User: The target is a STAS domain-containing protein from Methylococcaceae.

Target sequence: MTTNVQCNEGICLLKLGNELTIYNVAEYKQQLETGWQQNQELHLDLSDVLEIDSAGVQLLLWLKKTAGSLKLVHHSKAVIEVFELLNLTAHFGDPIILTQ

Starting nanobody: EVQLVESGGGLVQAGGSLRLFCAASGFSVSNAITAWLRQAPGKRREWVAYILLDGDTQYADSVRDRFTISRDNAKNTVSLQMNSLKPEDTAIYFCAALPAALGERFRRGGSGLHWGQGTQVTVSS

Predicted complex (target, then binder):
Amino acid sequence: MTTNVQCNEGICLLKLGNELTIYNVAEYKQQLETGWQQNQELHLDLSDVLEIDSAGVQLLLWLKKTAGSLKLVHHSKAVIEVFELLNLTAHFGDPIILTQ
Amino acid sequence: EVQLVESGGGLVQAGGSLRLFCAASGFSVSNAITAWLRQAPGKRREWVAYILLDGDTQYADSVRDRFTISRDNAKNTVSLQMNSLKPEDTAIYFCAALPAALGERFRRGGSGLHWGQGTQVTVSS
Repeated sequence: MTTNVQCNEGICLLKLGNELTIYNVAEYKQQLETGWQQNQELHLDLSDVLEIDSAGVQLLLWLKKTAGSLKLVHHSKAVIEVFELLNLTAHFGDPIILTQ
Repeated sequence: EVQLVESGGGLVQAGGSLRLFCAASGFSVSNAITAWLRQAPGKRREWVAYILLDGDTQYADSVRDRFTISRDNAKNTVSLQMNSLKPEDTAIYFCAALPAALGERFRRGGSGLHWGQGTQVTVSS
């Protein structure tokens, strides 16, 4: 089918589903290839991500290297756990607000 | 089954060195993001260093230039060389890993992050 990437005036948003893992990173890559150009700012909404593995982290790292501007927003609990323990927040530079 | 076992901890005088080892099973260290974390008495667990899939490394400012993370694919281990140790380095040190391609979907309800039980490092002044 098509892509869930929604772009308006050079800013594109993709809301990820419940998994960011080896089982679906290829689908996310295809959605981005279809609906996003690398000179456009990309926002990834992580609010629904329930599971993340190293393939998921690898996709995020690839996007950080590839996109001119990447913003990770609304980090889910599962993403926060991985980012805090591996200190990935500093690498990406997006704020995470911990309310625990 | 993924397991991580730390070793190499002990008591050392300030200014000394130790090398910690993390033996991995159930995945290849070359296909994982791996890290060292530590927890000092009365403090939150903090990261120390990590090594990414492509071999890039990062270090906490407090250990930069004194600690070196590396991996040995032949032995399937990750190590932490710790030089110029200070009393504030006293902590339980944990190895953590996020494997690729080993995904056990929903086994733990969220992430593929694994860590060991830790090894004690005590630096006397």

All structures and changes in binding here are predictions, with no experiment behind them.

Round 1 is p.Phe106Arg in the binder's CDR3, where the phenylalanine rests against target Glu19. What happens?

Model: Computed binding holds level, so the start remains the incumbent. Arginine finds no stable partner, and binder Tyr50 loses contact with target Leu86. The ring at 106 seems dispensable.

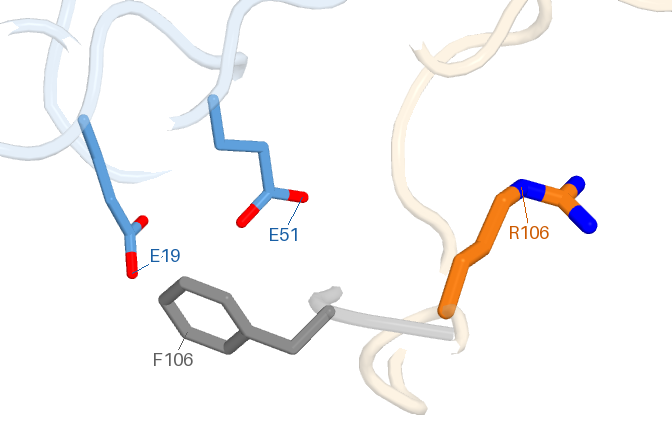
p.Phe106Arg near target Glu19 and Glu51, with the old side chain gray, the new one orange and target residues blue. Only one of the repeated predictions is pictured each time, with dashes for its possible hydrogen bonds; only those that persist from model to model count as bonds in the text.

User: Round 2 is p.Ala35Tyr in CDR1. The alanine just grazes target Leu86.

Model: This ranks far lower, and no reliable binding pose emerges. There is probably too little room for a tyrosine.

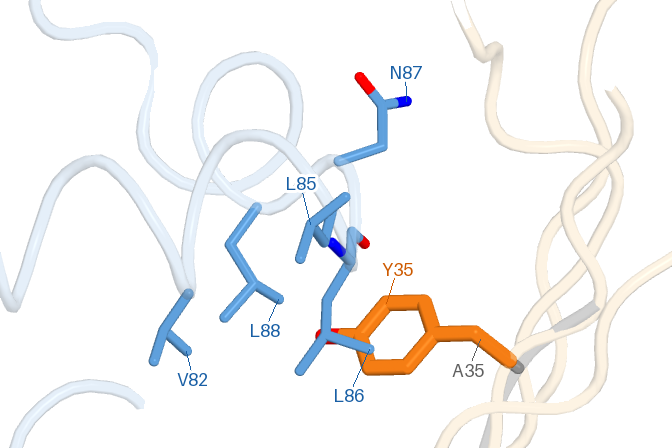
p.Ala35Tyr, overlaid on the earlier pose, near target Val82, Leu85 and Leu86.

User: Round 3 pairs p.Tyr50Phe and p.Leu52Phe in CDR2. The original residues contact target Leu86 and Leu61, respectively.

Model: Computed binding goes down sharply, leaving the pose uncertain. The missing hydroxyl at 50, the extra bulk at 52, or both could be responsible.

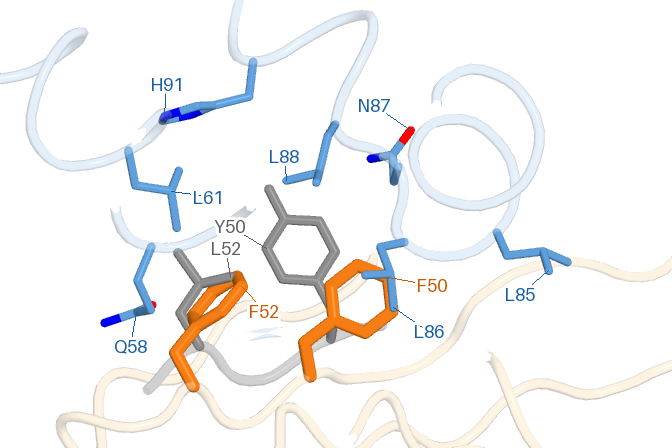
p.Tyr50Phe and p.Leu52Phe with target Gln58, Leu61, Leu86 and Leu88.

User: Round 4 combines p.Asn31His in CDR1 with p.Arg105Tyr in CDR3. The asparagine brushes target Ser54, while the arginine forms a salt bridge with target Glu19 and leans on Tyr23.

Model: The rank is about the same, and neither edit is kept. Histidine still brushes Ser54, and tyrosine has no lasting contact, suggesting that this salt bridge contributes little.

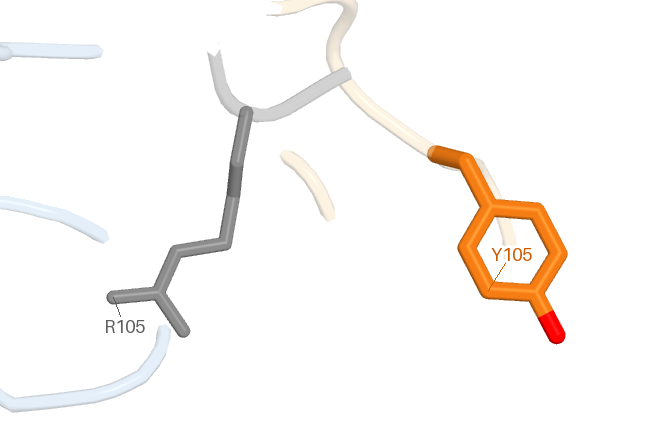
p.Arg105Tyr, with the old binder overlaid on the new pose and no target residue near enough to draw.

User: What about round 5, p.Leu53Tyr? This CDR2 leucine lies against target Gln58.

Model: Computed binding hardly moves, and the incumbent stays. Tyrosine also meets Gln58, and binder Asn31 gains a backbone hydrogen bond to target Ser54. Either side chain apparently fits.

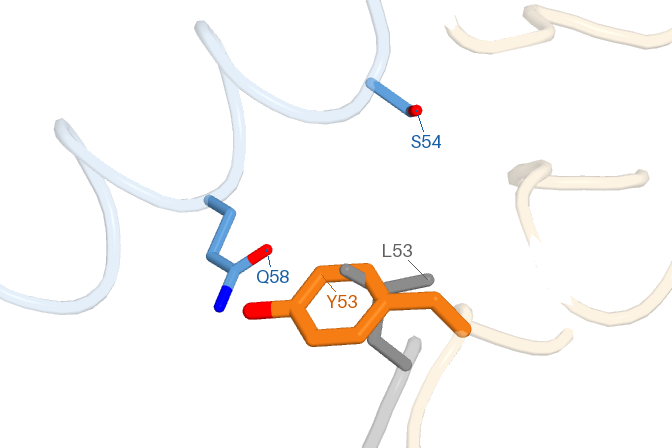
p.Leu53Tyr beside target Ser54 and Gln58.

User: Round 6 is p.Leu98Phe in CDR3, where leucine sits among target Asp53, Ser54 and Val82.

Model: The variant ranks far lower and cannot be placed with confidence. A larger, rigid ring probably overfills the space that leucine occupies.

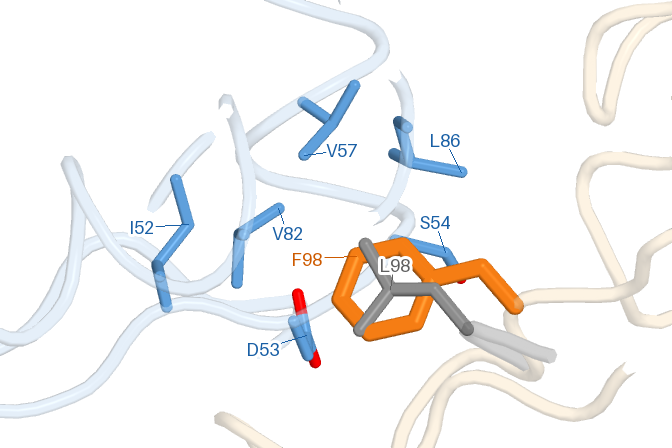
p.Leu98Phe among target Asp53, Ser54, Val57 and Val82.

User: Round 7 is p.Leu113Ile, also in CDR3. The leucine touches target Val82 and Leu85.

Model: Computed binding goes up substantially, making this the incumbent. Isoleucine keeps those contacts and adds target Glu81. Binder Ser111 also reaches Glu81, and binder Leu52 meets target Gln58. Branching closer to the backbone may suit this helical surface better.

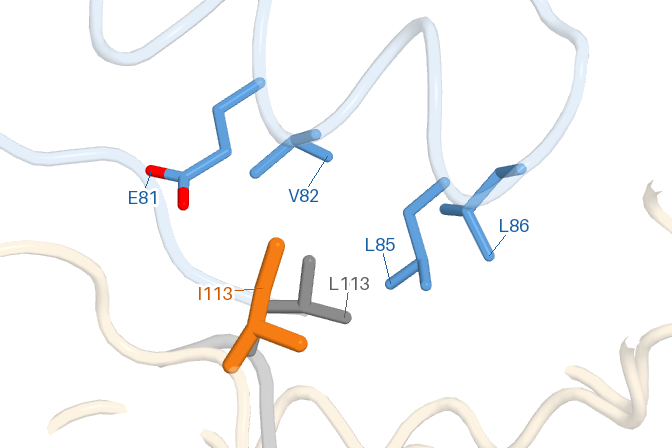
p.Leu113Ile against target Glu81, Val82 and Leu85.

User: Round 8 adds p.Leu52Ile to that design. The leucine now contacts target Gln58 and Leu61.

Model: It ranks level with the incumbent and is set aside. Isoleucine retains Leu61 but loses Gln58, while binder Leu53 picks up target Ser54, possibly an even trade.

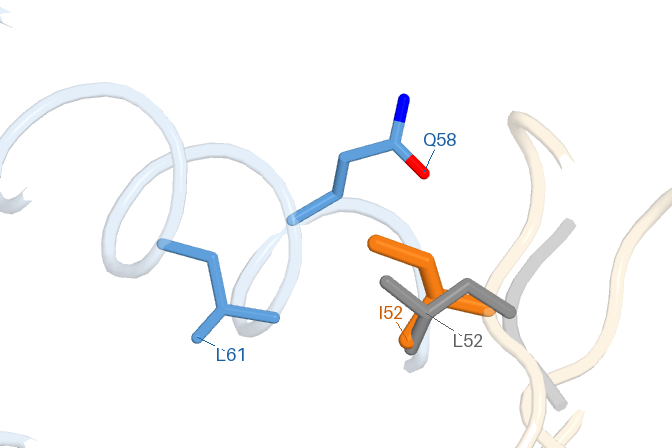
p.Leu52Ile beside target Gln58 and Leu61.

User: Round 9 is p.Phe106Tyr. In the incumbent, this phenylalanine lies against target Glu51.

Model: Computed binding is essentially unchanged, so phenylalanine stays. Tyrosine only skims Glu51. Binder Ala101 loses a backbone hydrogen bond to target Tyr23, and binder Leu102 leaves target Ile22, so this stretch seems able to shift at little cost.

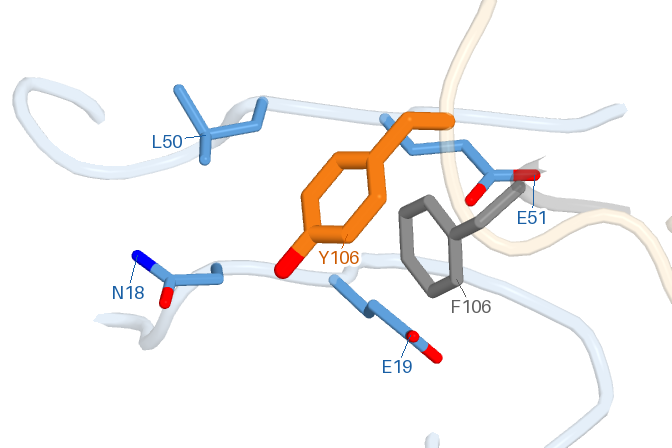
p.Phe106Tyr near target Glu19, Leu50 and Glu51.

User: Round 10 is p.Ala100Trp in CDR3. The alanine makes a backbone hydrogen bond to target Ser54.

Model: The ranking barely changes, and the edit is not kept. Tryptophan preserves the bond and touches target Ile22, but binder Leu102 loses Ile22 and binder Ser111 loses target Glu81. Gains and losses may cancel.

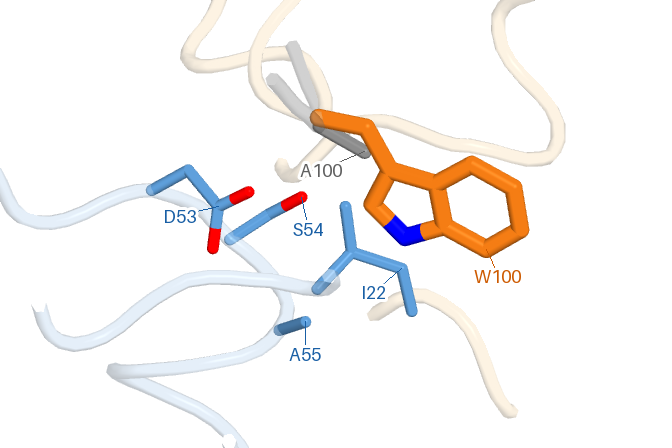
p.Ala100Trp with target Ile22, Asp53 and Ser54.

User: And round 11, p.Ile33Trp? This CDR1 isoleucine meets target Ser54, Val57 and Leu86.

Model: Computed binding goes far down, with no dependable pose. Tryptophan is probably too large for this central, mostly nonpolar spot.

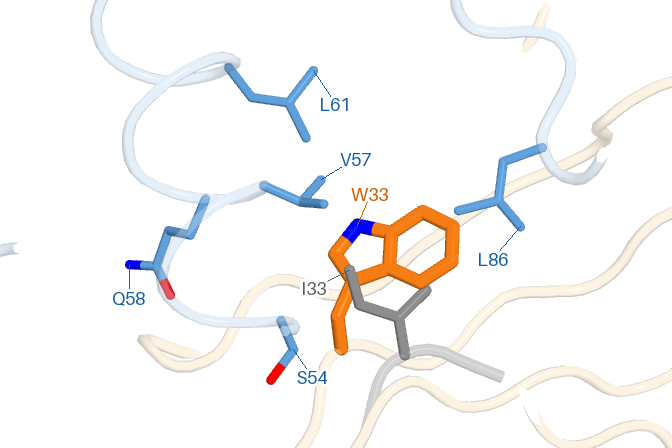
p.Ile33Trp among target Ser54, Val57 and Leu86.

User: Round 12 is p.Phe106Leu, again replacing the ring that touches target Glu51.

Model: The two designs rank alike, so the incumbent holds. Leucine grazes target Glu19 amid small contact changes elsewhere. Again, an aromatic side chain looks unnecessary here.

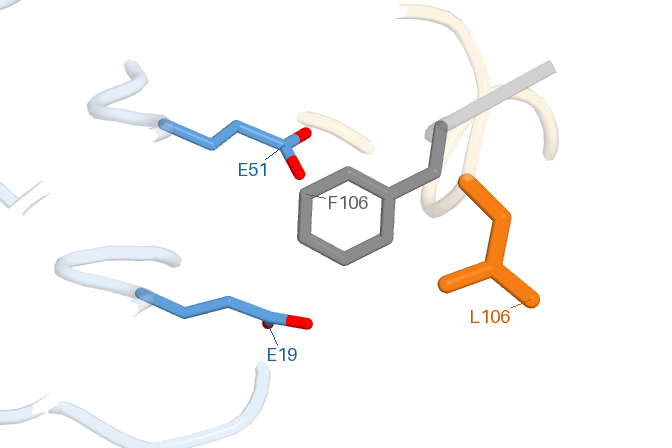
p.Phe106Leu near target Glu19 and Glu51.

User: Round 13 is p.Tyr50Lys. The tyrosine rests on target Leu86 and Leu88.

Model: This ranks lower. Lysine hydrogen-bonds to the backbone of target Leu86 and Asn87 and still touches Leu88, but contacts elsewhere slip, including binder Leu52 with target Gln58. The new bonds probably cannot repay putting a charge where a ring covers leucines.

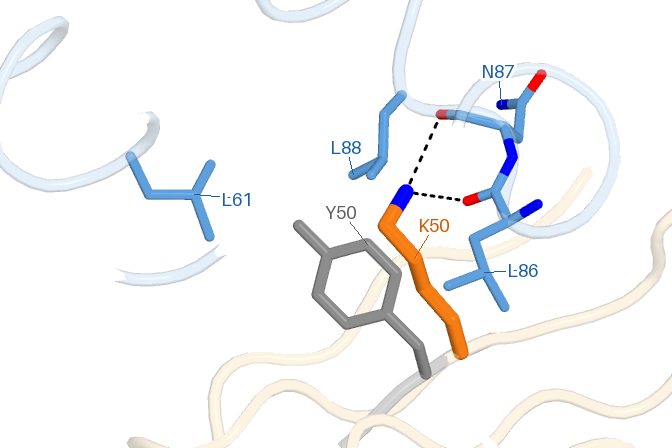
p.Tyr50Lys beside target Leu86, Asn87 and Leu88.

User: Round 14 joins p.Pro99Leu and p.Phe106Arg in CDR3. The proline lightly touches target Asp53 and Ser54, and the phenylalanine contacts target Glu51.

Model: Computed binding goes up, and both edits join Ile113 in the incumbent. Leu99 forms a backbone-to-backbone hydrogen bond with target Ser54, while Arg106 has no steady partner. Unlike proline, leucine has a backbone NH to donate, which may explain the gain. The arginine's neutral result in round 1 fits that reading, but comes from a different background, so the credit remains uncertain.

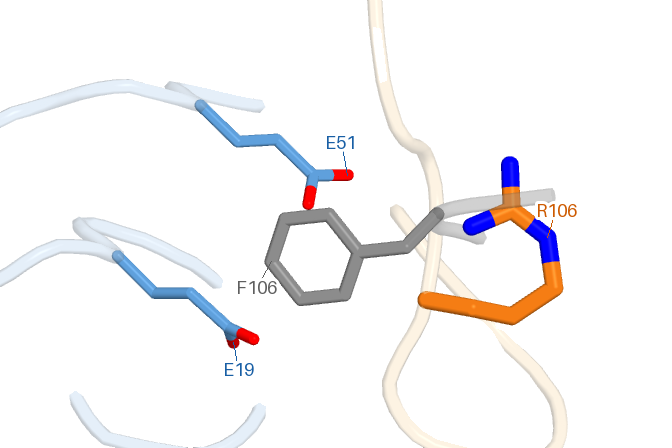
p.Phe106Arg near target Glu19 and Glu51.

User: Round 15 brings p.Leu98Asn and p.Leu102Phe in CDR3. Leu98 contacts target Asp53, Ser54 and Val82, and Leu102 contacts target Ile22.

Model: The pair ranks far lower. Phenylalanine keeps Ile22, while asparagine hydrogen-bonds to Ser54 but gives up Asp53 and Val82. Lost nonpolar packing at 98 is a plausible cause, although the edits are not separated.

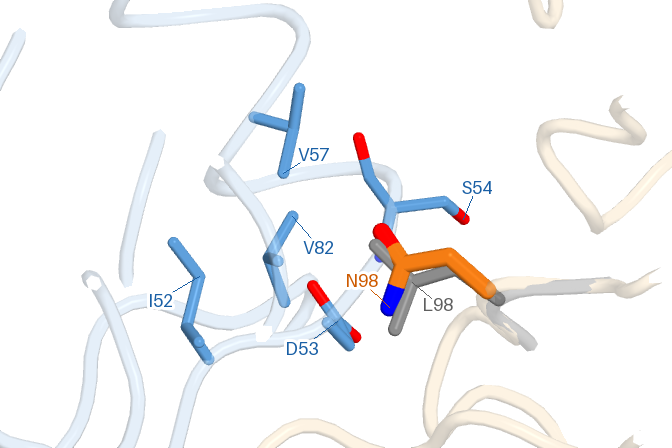
p.Leu98Asn among target Asp53, Ser54, Val57 and Val82.

User: Round 16 is p.Ala32Ile in CDR1 with p.Arg107Ile in CDR3. The alanine grazes target Ser54, and the arginine has no consistent target contact.

Model: Computed binding goes down steeply. Ile32 still grazes Ser54, and Ile107 skims target Leu50 and Glu51. Backbone hydrogen bonds to Ser54 move from binder Asn31 and Ala100 to Ile33 and Leu98. The contacts do not clearly explain so large a drop.

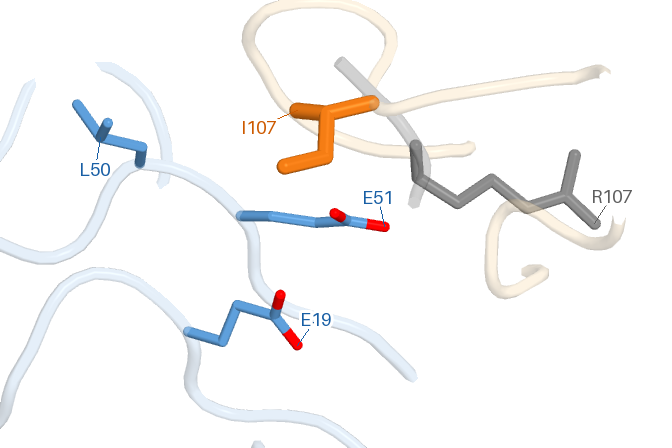
p.Arg107Ile near target Glu19, Leu50 and Glu51.

User: Round 17 is p.Leu52Asp, replacing the CDR2 leucine against target Gln58 and Leu61.

Model: It ranks higher and becomes the incumbent. Aspartate keeps both contacts and hydrogen-bonds to Gln58, as do binder Asp54 and the backbone of binder Leu53. A short polar side chain probably suits the glutamine's amide, which leucine's side chain cannot bond with.

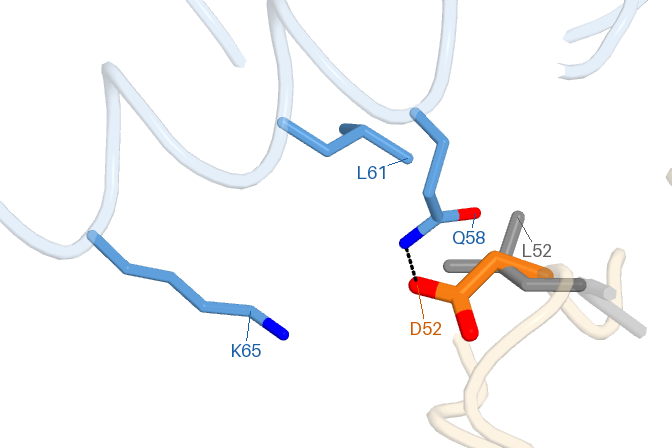
p.Leu52Asp with target Gln58, Leu61 and Lys65.

User: Which design is best overall?

Model: The one carrying p.Leu52Asp, p.Pro99Leu, p.Phe106Arg and p.Leu113Ile. It ranks far higher than the start, and its interface is predicted with confidence.

Final sequence: EVQLVESGGGLVQAGGSLRLFCAASGFSVSNAITAWLRQAPGKRREWVAYIDLDGDTQYADSVRDRFTISRDNAKNTVSLQMNSLKPEDTAIYFCAALLAALGERRRRGGSGIHWGQGTQVTVSS

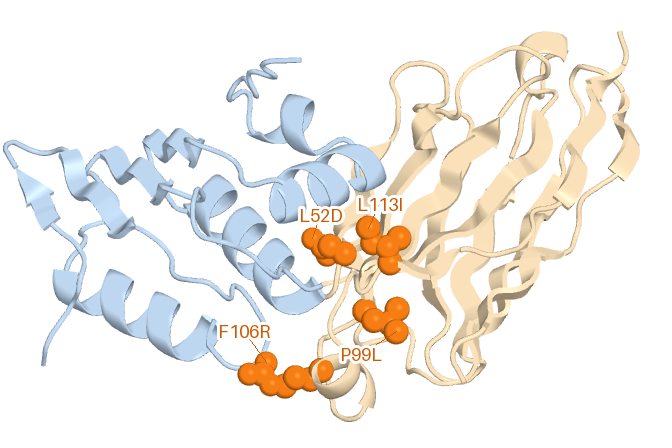
The final complex, with the target pale blue, the binder pale orange and side chains that differ from the start as orange spheres.

User: What does this target want from a binder?

Model: The predictions favor closely fitted nonpolar side chains over target Val57, Val82, Leu85, Leu86 and Leu88. On the binder, that means isoleucine at 33 and 113, leucine at 98 and tyrosine at 50, supported by framework Leu37, Trp47 and Trp115.

Around that patch, they favor hydrogen bonds. Target Ser54 engages the binder backbone at 31, 99 and 100, which argues against proline at 99, and target Gln58 suits aspartate at binder position 52. Binder positions 53, 100 and 106 tolerate the replacements tried. Arg106 pairs with target Glu19 in the final model, though no edit at 106 alone raises computed binding.

The predictions disfavor large aromatics at binder positions 33, 35 and 98, and lysine at 50. Paired edits also warn against phenylalanines at 50 and 52, Asn98 with Phe102, and isoleucines at 32 and 107, without showing which partner is responsible.